Minibinder designs against a Photobacterium DUF4258 protein

The binder covered a surface formed by the end of a helix, the strands beside it and nearby loops on the target, a DUF4258 domain-containing protein from Photobacterium (the sequence may be a single domain of it). All structures and binding outcomes here were computed predictions, and none came from an assay.

Target sequence: MYLSKHVQQRMIERGLTINDIDLAIKYGLIVKNKSREDNVVTFERNGIYVIATNGWEPSVITAFVKEYY

Starting binder, 87 residues: QLPLTKRQKEIIERYLKIQAERAPGLSKSEQLYFKHMLIVVAREKDKKGFVEYWLNQLKNHRKSFGLSEETLKDFEEIFKEFYKEIQ

Co-folded model of the target and the binder:
Amino acid sequence: MYLSKHVQQRMIERGLTINDIDLAIKYGLIVKNKSREDNVVTFERNGIYVIATNGWEPSVITAFVKEYY
Amino acid sequence: QLPLTKRQKEIIERYLKIQAERAPGLSKSEQLYFKHMLIVVAREKDKKGFVEYWLNQLKNHRKSFGLSEETLKDFEEIFKEFYKEIQ
Repeated sequence: MYLSKHVQQRMIERGLTINDIDLAIKYGLIVKNKSREDNVVTFERNGIYVIATNGWEPSVITAFVKEYY
Repeated sequence: QLPLTKRQKEIIERYLKIQAERAPGLSKSEQLYFKHMLIVVAREKDKKGFVEYWLNQLKNHRKSFGLSEETLKDFEEIFKEFYKEIQ
């Protein structure tokens, strides 16, 4: 996976580690989601959502923790 | 963390065509998911173990993915062939 420094900064502010994101992409379930772009996928693991491009190396667009459920 | 080889990419591209032939009714997100899983398997050290883990996840959550039983069986057959070849 690829994370820009800007995305990493925002993930730290949200309390997410790079490992949280990596595990969501690797072991997470794809959430059936309304996608604006053909090449964007959403992964979910343990309440952590990762939105990334599809490709040889996924590029992380954003990630967040779902509010209390 | 090594990039995929040219051979691995060629095998992945071939299996994308195999999937399109065997399961032509997949949504765009299902197709993207399938491609993603092929790429992840190619990079995993324990390819067989990861395929077994992931197929079990799809089986347990099939309805949440919107996958038919037929599509799941096609995925199982394709991934079992793929992990043997993608070494």

The starting binder met this surface with three helices and served as the first lead. Each design was made from the current lead and compared with it. All changes were to the binder.

Design 1. Four changes came together: L to M at position 32, K to R at 35, R to F at 43 and Q to T at 57. L32 had packed against target N39, V41 and N54, while K35 had grazed target N54 and Q57 target L29. R43 had formed a hydrogen bond to the target's W56 backbone and a salt bridge with its E57. Given these changes, the model expected greatly diminished binding, and they were dropped. No reliable pose emerged. Phenylalanine can make neither of arginine's polar bonds, so position 43 was a plausible cause, though it was not isolated.

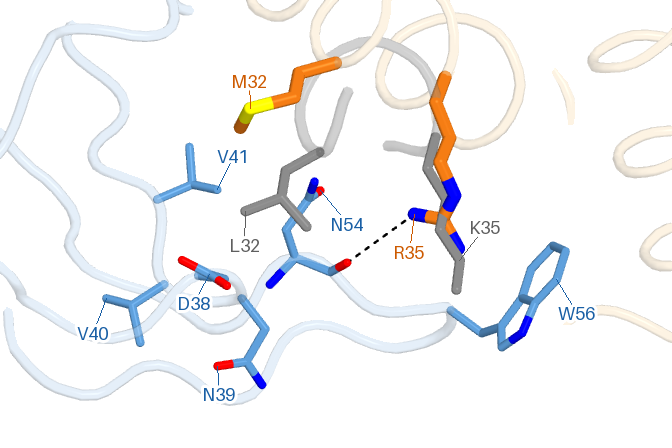
L to M at position 32 and K to R at 35 near target N39, V41, N54 and W56, with old side chains gray, new ones orange and target residues blue. Here and below, any dashes link polar atoms that lie close in one sampled model; the text goes by what most predictions agree on, which may be fewer bonds.

Design 2. The change was K to M at position 9, in the first helix, where the lysine had lain against target W56. The variant was predicted to perform far worse than the current lead and was set aside. The model could not place it with confidence. Methionine keeps a long, flexible chain but has no charge, which suggested that the positive charge mattered, perhaps by attraction to the tryptophan ring.

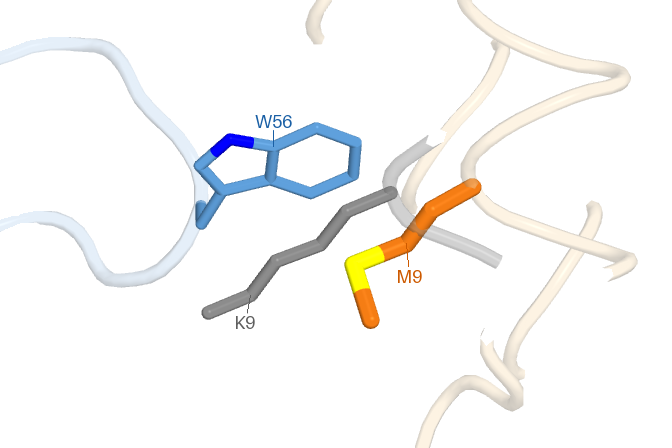
K to M at position 9 beside target W56.

Design 3. I39, in the second helix, had also packed against target W56. When I to K at position 39 was introduced, the predicted complex was weaker, so the current lead stayed. There was no dependable pose to inspect. Trading a branched hydrophobic group for a flexible, charged one may have loosened the packing in this particular sequence.

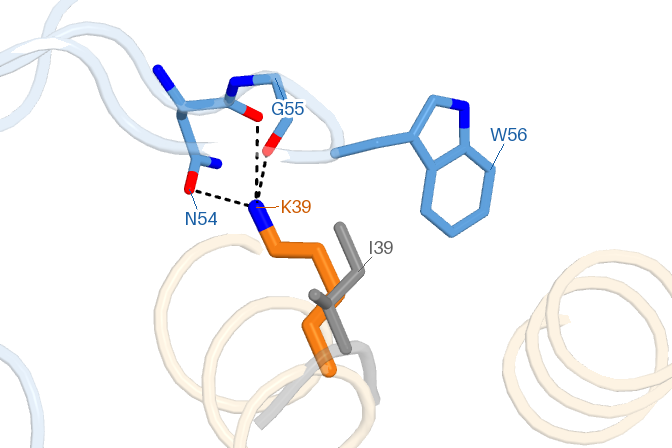
I to K at position 39 near target N54, G55 and W56.

Design 4. The change was W to Q at position 54, in the third helix, where the tryptophan had only brushed target L29. The model estimated that this diminished binding, and it was not kept. The pose became uncertain. So faint a contact explained little, but a large aromatic ring may have supported the binder's own fold in a way glutamine could not.

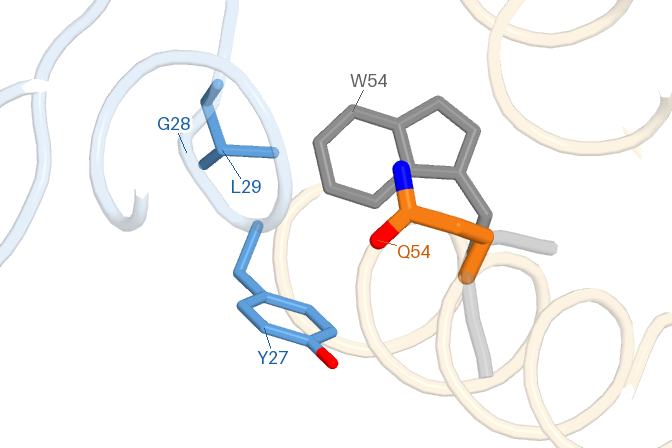
W to Q at position 54 near target Y27, G28 and L29.

Design 5. K to G at position 9 removed the side chain that had rested on target W56. With glycine in the binder, predicted affinity fell steeply, and the lysine was retained. No trustworthy pose was found. Like methionine, glycine lacks the charge, and it also offers no packing surface and tends to destabilize helices, any of which could have contributed.

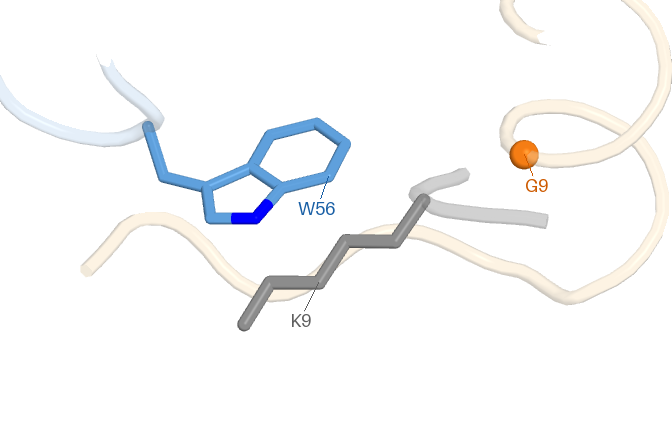
K to G at position 9, overlaid on the earlier design's pose, beside target W56.

Design 6. The change was L to Q at position 32, in the second helix, where the leucine had packed against target N39, V41 and N54. Given glutamine there, the model expected diminished binding, and the current lead stood. The binder's placement was unresolved. A polar amide was probably a poorer partner than leucine for the hydrophobic V41.

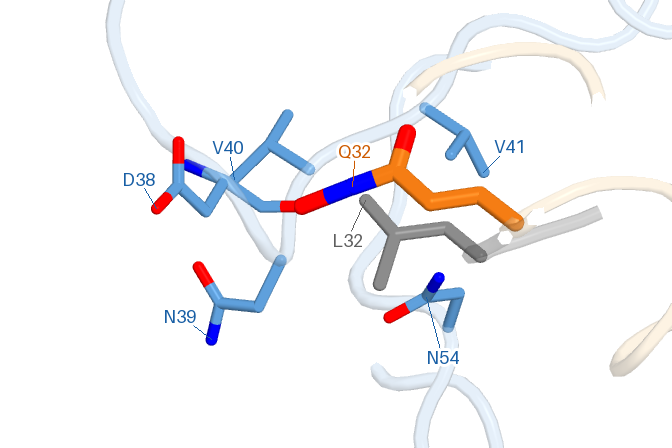
L to Q at position 32 near target N39, V41 and N54.

Design 7. Next came Y to Q at position 33, also in the second helix, where the tyrosine had packed against target I30. This variant was predicted to outperform the current lead and replaced it. Q33 packed against target L29 and I30 and formed a hydrogen bond to the I30 backbone. Binder L32 lost its contact with target N39, and binder F65 its contact with I30. An amide is well suited to pairing with exposed strand backbone, and that bond likely outweighed the lost packing.

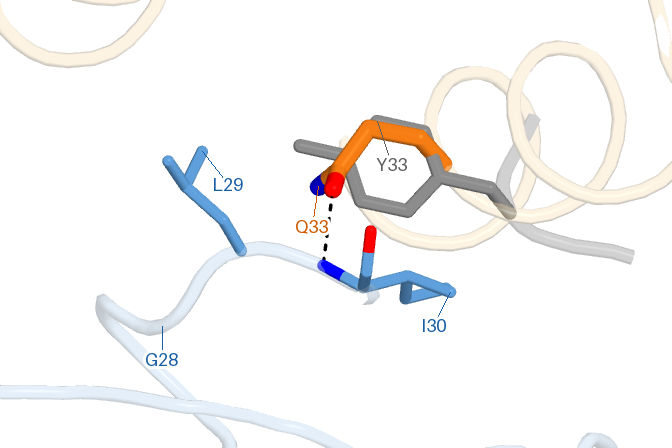
Y to Q at position 33 near target G28, L29 and I30.

Design 8. E30, in the binder's second helix, had made no lasting contact with the target. When E to A at position 30 was introduced, the modelled complex was tighter, and this became the current lead. The alanine made no lasting contact either, so the interface did not explain the gain. Alanine's strong preference for helices may have steadied the one that carried Q33.

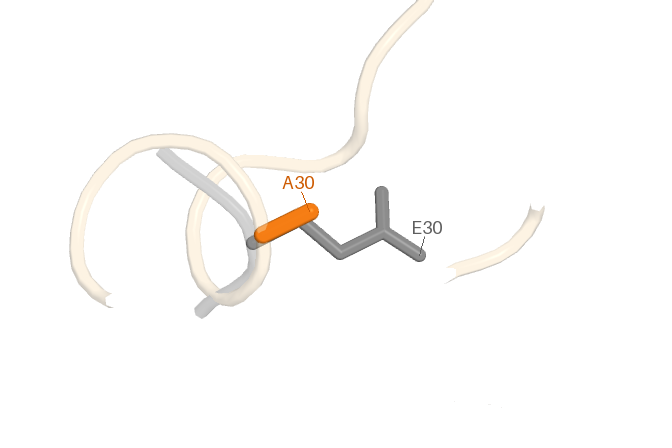
E to A at position 30, with no target residue near enough to draw.

Design 9. The changes were K to R at position 9, I to A at 12, E to Q at 44 and F to Y at 50. K9 and I12 had packed against target W56, E44 had formed a salt bridge with target K26, and F50 had lain against target K26 and Y27. The model estimated that the set sharply diminished binding, and it was discarded. R9 and A12 still reached W56, Q44 hydrogen-bonded to K26, and Y50 added a bond to the K26 backbone. Binder L32, W54 and F65 also gained packing. These contacts may not have made up for the lost salt bridge and the smaller side chain at 12, but no single change could be blamed.

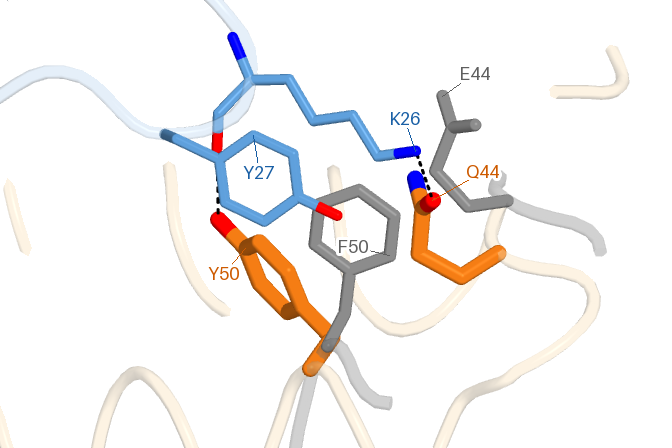
F to Y at position 50 and E to Q at 44 beside target K26 and Y27.

Design 10. I to K at position 39 was tried again, now alongside Q33 and A30, replacing the isoleucine that packed against target W56. With lysine in this binder, predicted affinity roughly held, and the current lead was kept. K39 still packed against W56 and hydrogen-bonded to the target's G55 backbone, while binder H36 gained contact with target I30 and binder F65 with target L29. Lysine's carbon chain apparently could stand in for isoleucine here, so the cost seen in design 3 seemed to depend on the surrounding sequence.

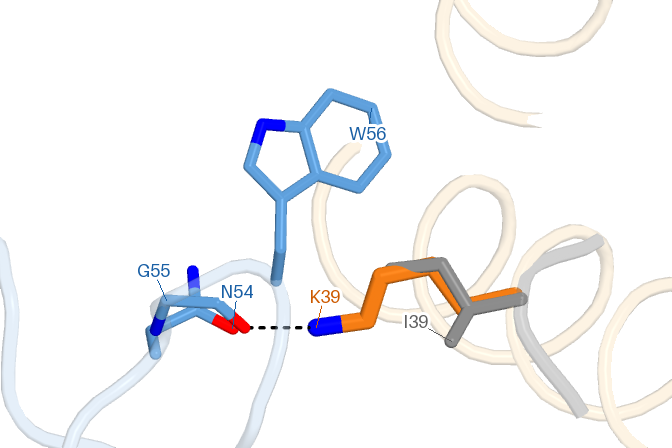
I to K at position 39 near target N54, G55 and W56.

Design 11. The change was K to R at position 28, in the second helix, where the lysine had formed a salt bridge with target D38. Given arginine, the model expected essentially unaltered binding, and the change was not adopted. R28 only grazed D38. Either the bridge contributed little, or a positive charge nearby was enough.

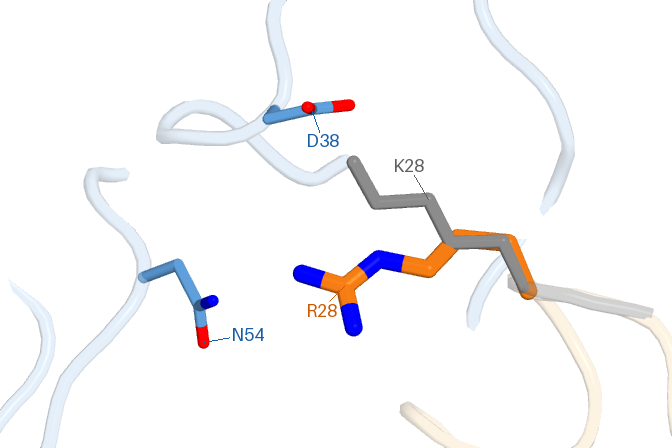
K to R at position 28 near target D38 and N54.

Design 12. The changes were Q to H at position 1, I to V at 39, F to A at 50 and H to M at 61. On the target, Q1 had brushed K26, I39 had packed against W56, F50 against K26 and Y27, and H61 against L29. The variant was predicted to perform worse than the current lead and was dropped. V39 kept its contact, but H1 merely skimmed target M1 and E57, A50 skimmed Y27, and M61 skimmed L29. Binder K35 and V40 picked up packing on target W56 and K26, respectively. Losing the rings at 50 and 61 probably left Y27 and L29 less well covered.

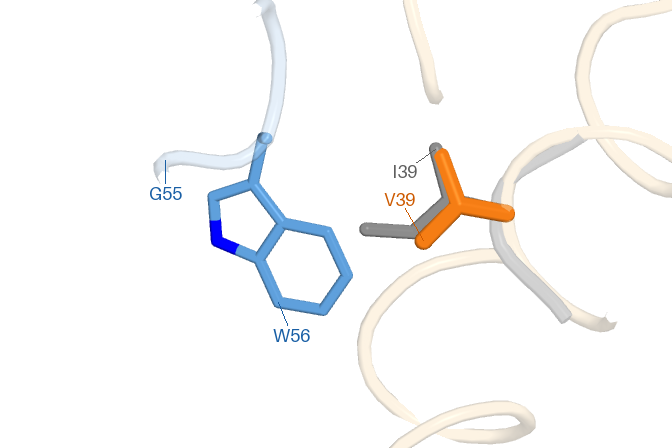
I to V at position 39 near target G55 and W56.

Design 13. This design combined K to I at position 9, I to F at 12, V to R at 40 and F to Y at 50. K9 and I12 had rested on target W56, V40 had lightly touched target K26, and F50 had covered target K26 and Y27. When these changes were introduced, the predicted complex was much weaker, and none was kept. The model settled on no clear pose. Losing K9 had been costly by itself in designs 2 and 5, and arginine at 40 may also have repelled K26.

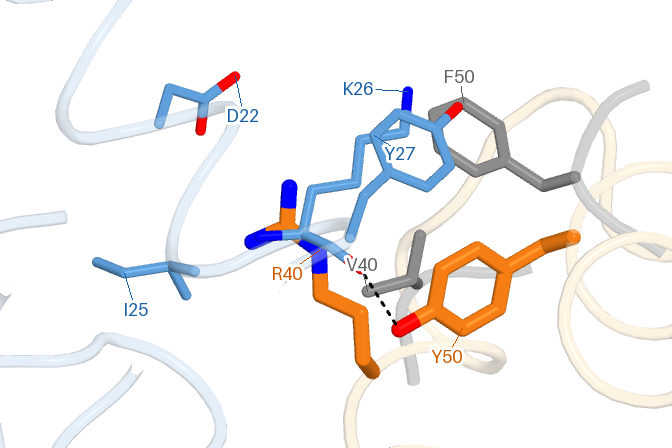
F to Y at position 50 and V to R at 40 near target D22, I25, K26 and Y27.

Design 14. The changes were Q to H at position 33, V to H at 40, F to L at 50 and Y to L at 53. Q33 had bonded to the target's I30 backbone, and V40 had grazed target K26. F50 and Y53 had both packed against target Y27, with Y53 also bonding to its backbone. The model estimated that binding was greatly diminished, so the current lead remained. No pose could be trusted. Removing both aromatic partners of Y27 along with the amide at 33 plausibly weakened neighboring anchors at once.

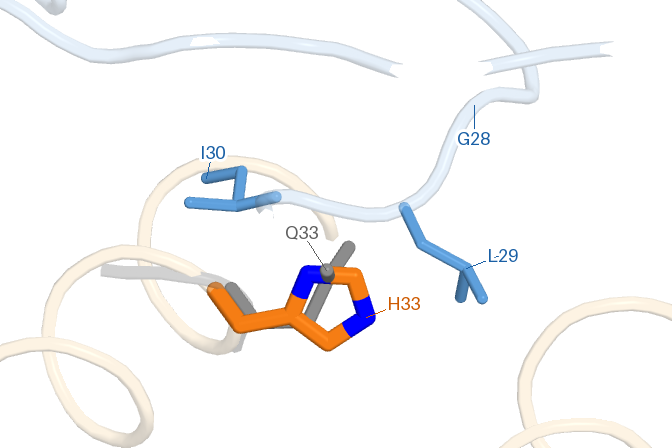
Q to H at position 33 near target G28, L29 and I30.

Design 15. The changes were E to R at position 13, I to V at 39, E to K at 44 and F to M at 50. E13 and I39 had packed against target W56, E44 had paired with target K26, and F50 had lain against target K26 and Y27. With these in the binder, predicted affinity fell a long way, and the set was rejected. R13 and V39 stayed on W56, and binder H36 gained contact with target I30. K44 only brushed Y27, and M50 packed against Y27 alone. Both had lost K26, so the charge reversal at 44, which turned attraction into repulsion, was a likely contributor.

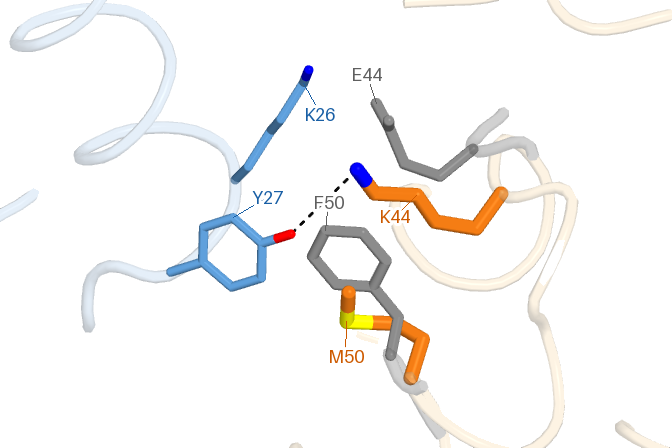
F to M at position 50 and E to K at 44 beside target K26 and Y27.

Design 16. The changes were K to G at position 28, L to I at 32, F to R at 50 and W to Y at 54. K28 had formed a salt bridge with target D38, and L32 by now only brushed target I30, V41 and N54. F50 had packed against target K26 and Y27, and W54 against target Y27 and L29. Given this set, the model expected severely diminished binding, and the current lead was unchanged. The pose was again uncertain. Glycine and isoleucine may have strained the second helix, and R50 would have put a positive charge beside K26, but these effects could not be separated.

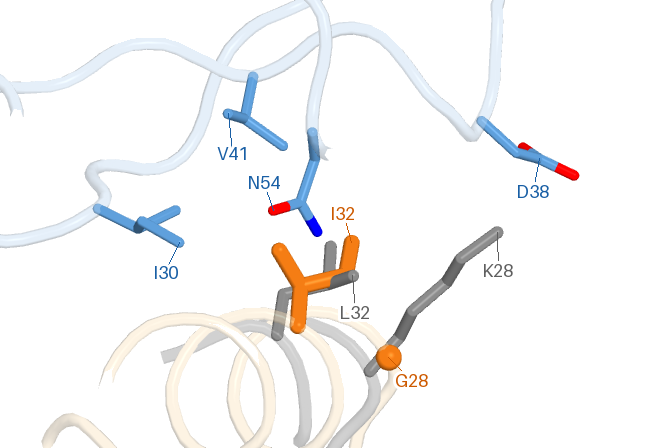
L to I at position 32 and K to G at 28 near target I30, D38, V41 and N54.

Design 17. The changes were E to N at position 13, S to L at 29, K to R at 35 and Q to M at 57. E13 had packed against target W56, S29 had grazed target I30, K35 had lacked a stable contact, and Q57 had grazed target L29. The variant was predicted to perform better than the current lead and took its place. N13 stayed on W56, the binder's new L29 packed against target V31 and K32, R35 hydrogen-bonded to the target's N54 backbone, and M57 packed against target L29. Binder L32 also gained contact with target N33, and binder H36 with target I30. Fuller hydrophobic cover of the strand and the added backbone bond probably helped, though the credit belonged to the set.

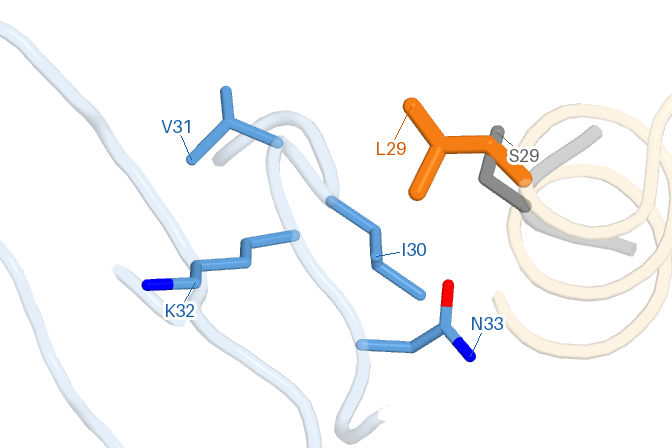
S to L at position 29 near target I30, V31, K32 and N33.

Design 18. The changes were A to I at position 23, M to A at 37, D to E at 46 and W to F at 54. Only W54 had made steady contact, packing against target Y27 and L29. When the four were introduced, the modelled complex was tighter, and they were carried forward. I23, A37 and E46 made no steady contact, and F54 only grazed target K26. However, binder L32 now packed against target I30, and Q33 gained a hydrogen bond to the target's G28 backbone. The changed residues' own contacts did not explain the gain, which may have come from the helices settling differently. Unlike the glutamine of design 4, phenylalanine kept an aromatic ring at 54.

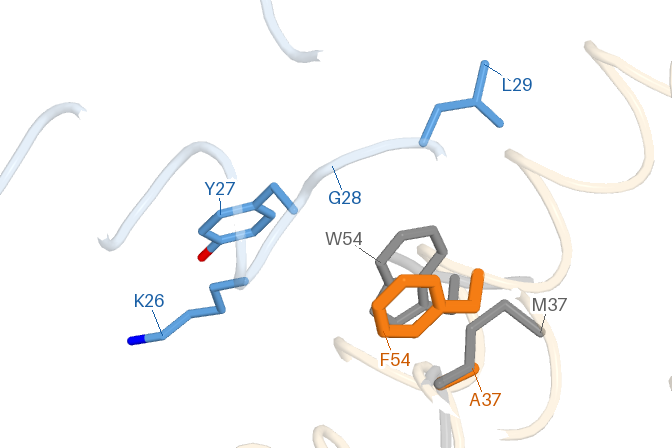
W to F at position 54 and M to A at 37, shown with target K26, Y27, G28 and L29.

Design 18 was the best overall, combining its own changes with those of designs 7, 8 and 17. It had a confidently modelled interface and was predicted to bind far better than the starting binder.

Final binder: QLPLTKRQKEIINRYLKIQAERIPGLSKLAQLQFRHALIVVAREKEKKGFVEYFLNMLKNHRKSFGLSEETLKDFEEIFKEFYKEIQ

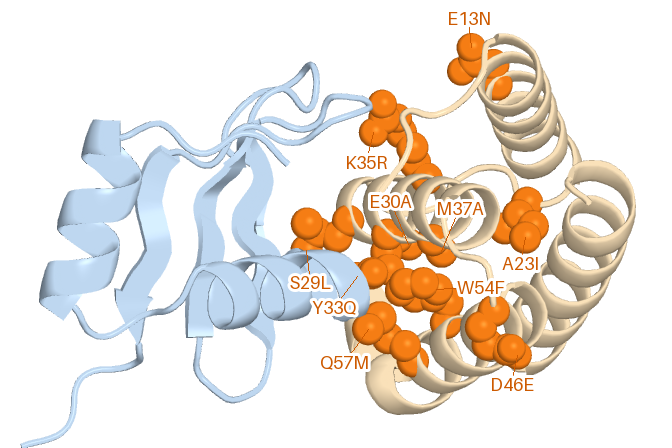
The whole final complex, with the target pale blue, the binder pale orange and the side chains that differ from the start as orange spheres.

The predictions favored a binder that surrounded target W56 with L4, K9, I12, N13 and I39, while R43 bonded to the W56 backbone and paired with target E57. Lysine at 9 had the strongest support, since both single replacements were very costly. At the end of the target's helix, the favored arrangement was an acidic residue at 44 facing K26, aromatic rings at 50 and 53 on Y27, and H36 against I25 and F43. Every design that altered 43, 44, 50 or 53 fared worse, but always with other changes present, and H36 was never varied.

Along the target's strand, the predictions favored glutamine at 33 bonding to the backbone, with nonpolar or ring-bearing side chains at 29, 32, 57, 61 and 65 covering target L29 through N33. Arginine at 35, reaching the target's N54 backbone, was part of an improved set. Alanine at 30 helped without a steady contact, and position 28 accepted either lysine or arginine. The predictions argued against losing the lysine at 9 and against glutamine at 32 or 54, and more tentatively against placing positive charge beside target K26 or stripping the rings from target Y27.